Substitutions in a minibinder against an EthD domain-containing protein

The target was a bacterial EthD domain-containing protein.

Target sequence: MNTSAASVVVYVTYQGTPQDRFDRDYYVAVHLPLVRKAWGSYGLLSVTALFPTPARDGTVALCQCIFRDEDAVEAALASPEASAVMADGPRYTALAPRRFRAVAL

Starting binder sequence: VPTVTPDDYEEFRLTYDEAAAFLGDFIELVEENGGKAYVRNLPPDEDGIAYLLRVYPDVDRPNAAERFRRLIRRLRRRLRRIRRRLR

The two are predicted to dock like this:
Amino acid sequence: MNTSAASVVVYVTYQGTPQDRFDRDYYVAVHLPLVRKAWGSYGLLSVTALFPTPARDGTVALCQCIFRDEDAVEAALASPEASAVMADGPRYTALAPRRFRAVAL
Amino acid sequence: VPTVTPDDYEEFRLTYDEAAAFLGDFIELVEENGGKAYVRNLPPDEDGIAYLLRVYPDVDRPNAAERFRRLIRRLRRRLRRIRRRLR
């Protein structure tokens, strides 16, 4: 197991059903650019959306956000810009996001 | 095996669609069981494999080997269900 500082991946997931609204076009065209703008200077390296197909109960959408390291994640989440990112949620879904972290290999 | 070491791990290789359905469950289950999740993006291969997921045991927990084997069985069961639905 590697103990050196490695990139950190934050997964943002949305759990629901096929009946729950998730505006994929807005998420990709508007929300993700907002996220990149908000957190690019805090060490966000990439943002990628994943959408299960066909729609079914469970994960409706998720986002893979790769950060330089743990300090970058902490800085981004604590930033003044974080509130704008979170406030954009209702524009594409009423589902609550869940967040968890993984280590980049 | 009655023991696990920090170098033991299990891996899952997923297509893009499998990852979209499984990644959330993978990391959530790993965290609930005290493990640490590792993820690598891969250049897509001929079969469409684009994600490598890895989990290591939490060797400092009591019954680490049994906990790890149980976690892996849960992960495999969940992934089989997802794969069936994608076919």
């Amino acid at each position: 197991m590697n103990t050196s500082a490695a990139s950190v991946v934050v997964y943002v997931t949305y759990q629901g059903t096929p009946q729950d609204r998730f505006d994929r076009d807005y998420y990709v065209a508007v929300h993700l650019p907002l996220v990149r703008k908000a957190w690019g200077s805090y060490g966000l390296l990439s943002v990628t959306a994943l959408f299960p197909t066909p729609a079914r109960d469970g994960t409706v959408a998720l986002c893979q956000c790769i950060f330089r390291d743990e300090d970058a994640v902490e800085a981004a989440l604590a930033s003044p810009e974080a509130s704008a990112v979170m406030a954009d949620g209702p524009r594409y879904t009423a589902l609550a996001p869940r967040r968890f972290r993984a280590v980049a290999l | 095996v009655p023991t696990v070491t920090p170098d033991d791990y299990e891996e899952f290789r997923l297509t893009y669609d499998e990852a979209a359905a499984f990644l959330g469950d993978f990391i959530e289950l790993v965290e609930e069981n005290g493990g640490k999740a590792y993820v690598r993006n891969l250049p897509p291969d001929e079969d469409g494999i684009a994600y490598l997921l890895r989990v290591y045991p939490d060797v400092d927990r009591p019954n680490a080997a049994e906990r790890f084997r149980r976690l892996i069985r849960r992960l495999r069961r969940r992934l089989r269900r997802i794969r069936r639905r994608l076919r």

Nothing was measured in a lab: every structure and outcome here is a computed prediction.

The first round checked the binder substitutions P6Y and A37Y in silico, and the pair looked like a large downgrade. Binder P6 sat in a loop with no steady target contact, while A37, in strand 2, made a backbone hydrogen bond with target V103. The variant could not be placed reliably. A tyrosine may have crowded the strand pairing, though the loop change was not tested separately.

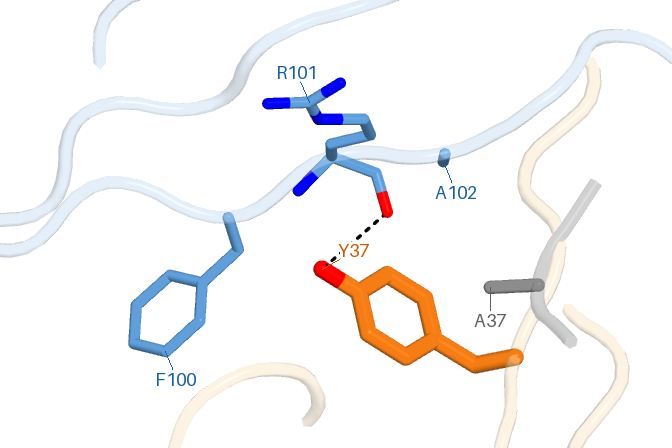
Binder A37Y near target F100, R101 and A102, with the old side chain gray, the new one orange and target residues blue. In every panel, a dashed line is a polar contact in that particular model; some don't hold up in repeat predictions, and the text doesn't count them.

Relative to the starting design, I27Y made a far poorer predicted binder. In binder helix 1, I27 had rested against target Y11 and F100, and with tyrosine there no dependable binding mode emerged. The space between those rings probably suited a compact aliphatic group better than a longer ring with a hydroxyl to bury.

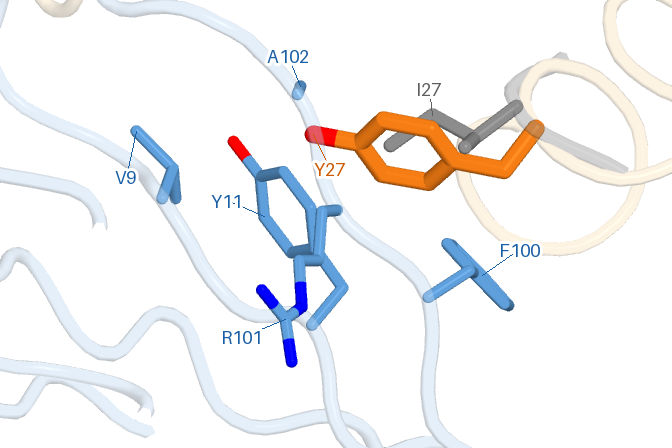
Binder I27Y, overlaid on the earlier pose, near target V9, Y11 and F100.

Benchmarked against the same design, the variant with R40L and L86W ranked far lower for predicted binding. Binder R40, in strand 2, had lain against target L105, whereas L86, in helix 2, only grazed target T53 and R56. The variant's placement was uncertain, so the contacts could not say which substitution was responsible.

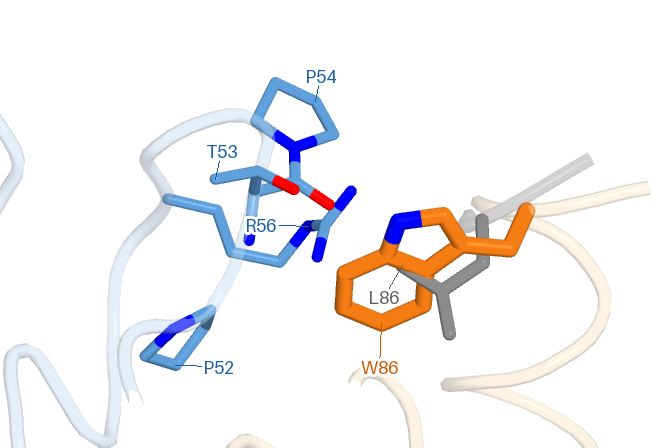
Binder L86W, overlaid on the earlier pose, near target P52, T53, P54 and R56.

When Y16R was introduced, the predicted verdict was improvement, and this became the best design so far. The tyrosine in binder helix 1 had leaned on target L50. Arginine kept that contact and added a hydrogen bond to the backbone of target A49, plausibly because it combines a greasy stem with a far-reaching donor group. Elsewhere, binder V30 and A37 gained contact with target F100 and binder E31 formed a salt bridge with target R98, while binder A20 let go of target F51 and P52. The benefit may therefore have been spread across the interface.

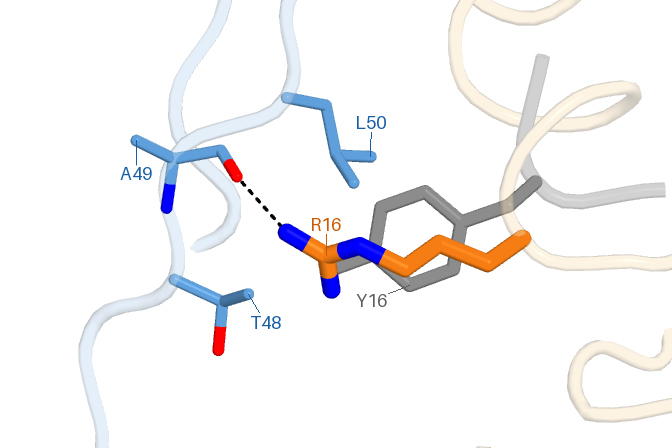
Binder Y16R beside target T48, A49 and L50.

The predicted effect of R40F with N41D, judged against the Y16R design, was a large reduction in binding. In binder strand 2, R40 had touched target L105 and hydrogen-bonded to its backbone, and N41 had hydrogen-bonded to target Q64. No trustworthy pose remained. A phenylalanine side chain cannot donate a hydrogen bond, and aspartate trades an amide's donor for a negative charge, so either could have undone a polar contact.

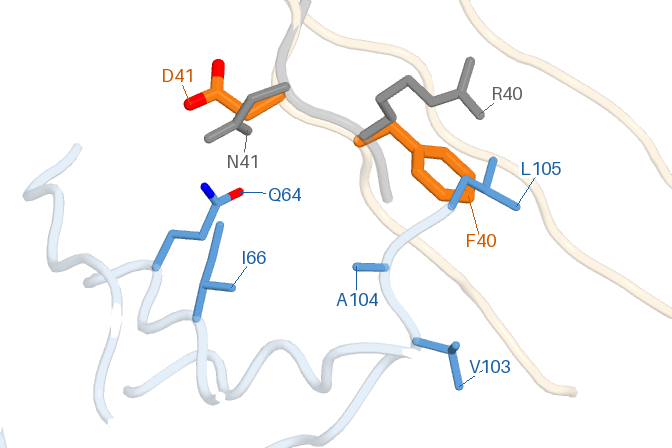
Binder R40F and N41D, overlaid on the earlier pose, near target Q64, I66 and L105.

Together, G24S and A37F were predicted to be strongly unfavorable for binding. Binder G24, in helix 1, had only brushed target T59 and L62, but binder A37 sat against target F100 while pairing with target V103. The variant found no convincing position. As with tyrosine, an aromatic ring at binder position 37 may simply have lacked room, although again it came with another substitution.

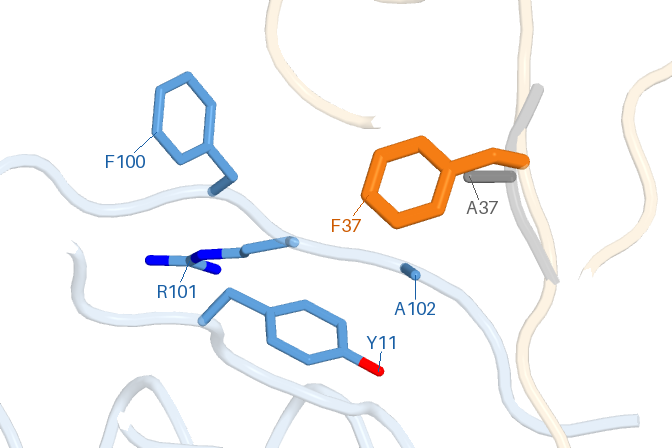
Binder A37F near target Y11, F100, R101 and A102.

Checked computationally on its own, R78W looked like a large downgrade. Binder R78, in helix 2, had been close to the like-charged target R56, so removing its charge might have been expected to help. Instead the complex could no longer be modelled with confidence, a result the contacts did not explain.

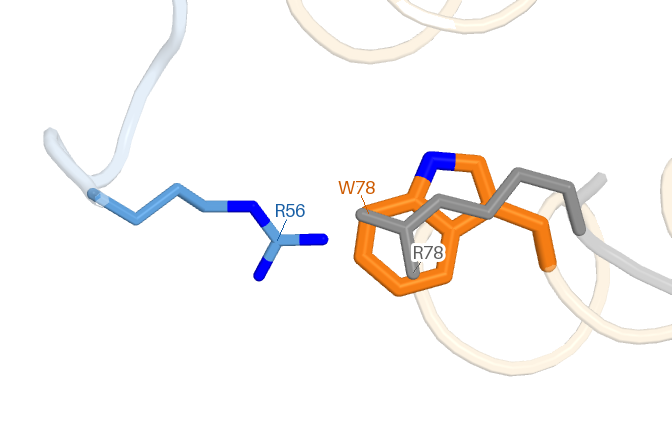
Binder R78W near target R56.

Compared with the best design so far, A37N gave a poorer predicted binder. Alanine had touched target F100 and held the backbone hydrogen bond to target V103; asparagine kept neither, merely skimming target Y11 and R101 through V103. Binder V30 also lost target F100, and binder E31 lost its salt bridge to target R98. This round isolated position 37, and suggested that even a modestly larger, polar side chain kept the strands from closing.

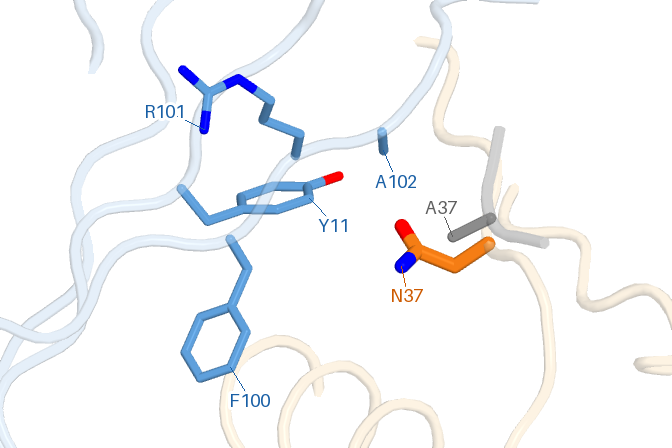
Binder A37N near target Y11, F100, R101 and A102.

Set against the Y16R design, the variant carrying R16K and D25H ranked far lower for predicted binding. Both lay in binder helix 1. Lysine still touched target L50 but missed the hydrogen bond to target A49, perhaps for want of arginine's reach and broad donor group. Binder position 25 had no steady contact before or after. The contacts of binder V30 and E31 with target F100 and R98 also disappeared, and neither substitution could be blamed alone.

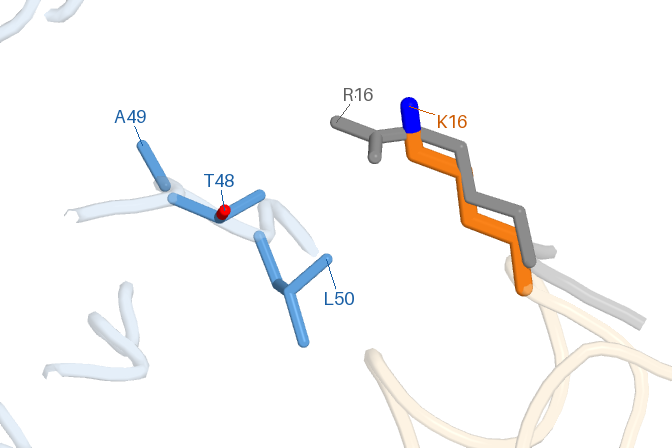
Binder R16K beside target T48, A49 and L50.

With Y9F and V39T introduced, the computed verdict was improvement, and both were carried forward alongside Y16R. Binder position 9, in a loop, made no steady contact either way. In strand 2, binder V39 had touched target Y11 and paired through its backbone with target V103 and L105. Threonine kept all that, hydrogen-bonded to target Y11 and reached target A102. A hydroxyl on a side chain of valine's shape was an attractive explanation, though not an isolated one. The pose also shifted: binder A20, I27 and E28 gained contacts with target T59, R101 and F100, respectively, while binder L23, V30 and E31 lost theirs with target L62, F100 and R98.

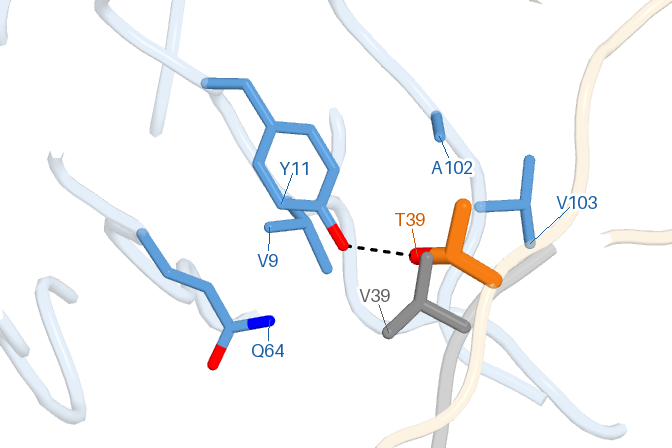
Binder V39T among target V9, Y11, Q64, A102 and V103.

Judged against this new best design, the effect of T39L with L52I was a steep fall in predicted binding. Binder L52, in strand 3, had been only marginally in contact with target L105, whereas T39 lay at the heart of the paired strand. The variant had no reliable pose to inspect, but leucine lacks the hydroxyl that bonded to target Y11, as well as the beta branching that favors a strand. Either loss may have contributed.

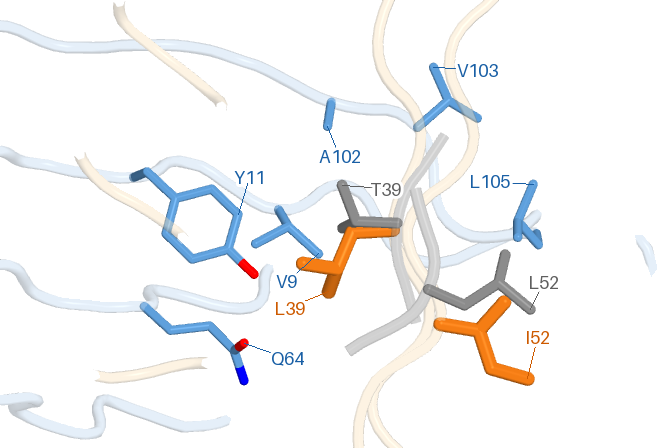
Binder T39L and L52I near target V9, Y11, V103 and L105.

The combination of Y38F and T39Y was unfavorable for modelled binding. At binder position 38, phenylalanine lay against target V103 and L105 just as tyrosine had. Binder Y39 preserved the backbone pairing but gave up target Y11, instead hydrogen-bonding to target S7 and touching target V9, I66 and A102 through A104. The binder moved, exchanging several helix 1 contacts. The ring could be accommodated, then, but its wider reach apparently did not repay what was lost.

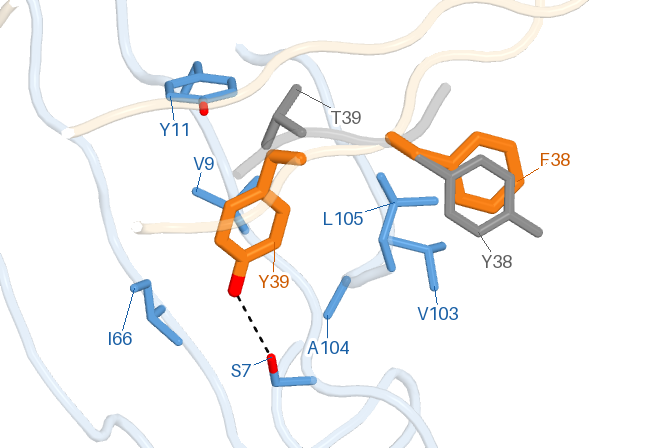
Binder T39Y and Y38F near target S7, V9, Y11, I66, V103 and L105.

In the next round, A20T and Y56I were checked in silico and looked like an upgrade, so both were kept. In helix 1, binder A20 had touched target P52 and made a backbone hydrogen bond to target T59. Threonine dropped that bond and settled against target L50, F51 and P52, suggesting that a little more bulk fitted this hydrophobic patch. As the pose shifted, binder L23 regained target L62 and binder V30 and E31 met target F100, while binder I27 left target R101 and binder E28 left target R98 and F100. Binder position 56, in strand 3, had no steady contact in either form, but could have acted through the fold.

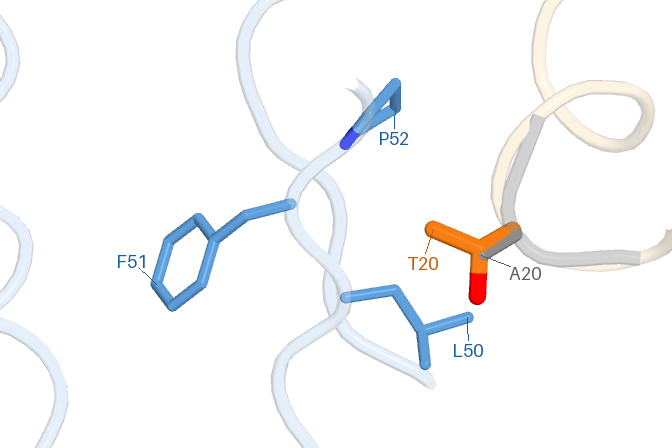
Binder A20T, with the old binder overlaid on the new pose, beside target L50, F51 and P52.

Benchmarked against that design, the variant with G24M and Y51L ranked far lower for predicted binding. Binder G24 had scarcely reached target T59 and L62, and methionine extended to target T13 and Q15. Binder position 51, in strand 3, stayed at the fringe near target Q64. Binder R16 regained target L50, but binder V30 and L52 lost target F100 and L105. The long methionine may have disturbed the helix's seating, or the lost tyrosine may have supported the binder's sheet.

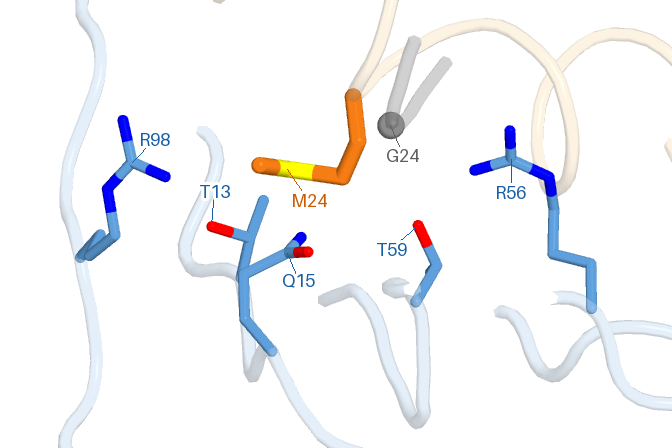
Binder G24M near target T13, Q15, R56, T59 and R98.

When T39M and L52R were introduced, the predicted verdict was severe impairment. Binder T39 had nestled against target V9 and Y11, hydrogen-bonding to the latter, and binder L52 now rested on target L105. The variant could not be positioned with any certainty. Methionine removed the hydroxyl and arginine put a charge at a hydrophobic contact, so both were plausible causes.

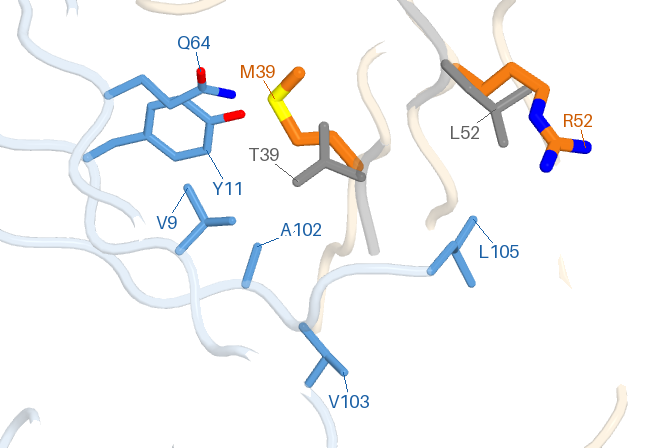
Binder T39M and L52R, overlaid on the earlier pose, near target V9, Y11, V103 and L105.

The effect of E31Q with A37G, judged against the best design so far, was a large reduction in predicted binding. In helix 1, binder Q31 stayed on target F100 and added a hydrogen bond to the backbone of target R99. Binder G37, however, only grazed target F100 and lost the backbone bond to target V103. Further along, binder T39 lost target V9 and its own bond to V103, and binder R40 lost its bond to target L105. Glycine's flexibility and missing methyl group may have loosened the strand, though it was not tested alone.

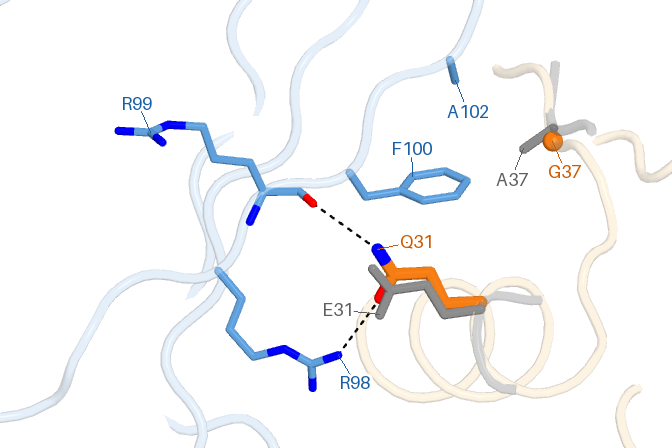
Binder E31Q and A37G near target R98, R99, F100 and A102.

The best design overall carried Y9F, Y16R, A20T, V39T and Y56I. It ranked far above the start for predicted binding, and its interface was modelled with confidence.

Final binder sequence: VPTVTPDDFEEFRLTRDEATAFLGDFIELVEENGGKAYTRNLPPDEDGIAYLLRVIPDVDRPNAAERFRRLIRRLRRRLRRIRRRLR

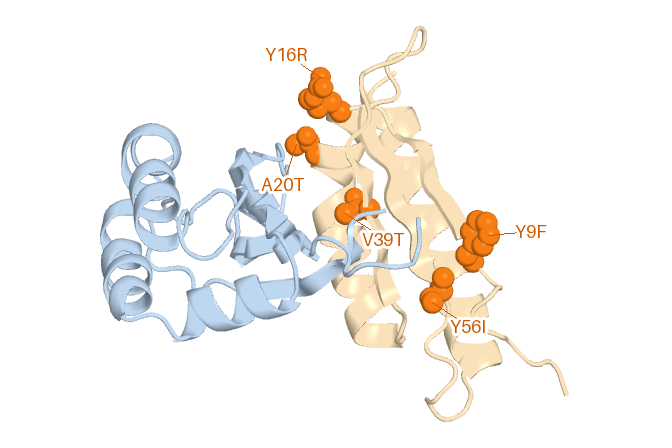
The whole final complex, with the target pale blue, the binder pale orange and side chains that differ from the start as orange spheres.

The predictions favored a binder whose residues 37 to 41 lay along the target's terminal strand, pairing with target V103 and L105. On the binder, that meant alanine at 37 against target F100, a small branched residue at 39, preferably threonine bonding to target Y11, and polar R40 and N41 reaching target L105 and Q64. Binder Y38, L52 and R54 also covered target L105. Binder helix 1 supplied mostly compact side chains: T20 on target L50 to P52, L23 and I27 around target Y11, and I27, V30 and E31 on target F100. Arginine was favored at binder position 16, although its contacts did not persist in the final model.

The predictions argued against tyrosine at binder position 27, asparagine at 37 and, for unclear reasons, tryptophan at 78. Less directly, the paired substitutions argued against aromatic residues or glycine at 37, larger side chains at 39, and removing the hydrogen-bond donors at 40 and 41. Added contacts were no guarantee of better predicted binding, particularly when the strand pairing loosened.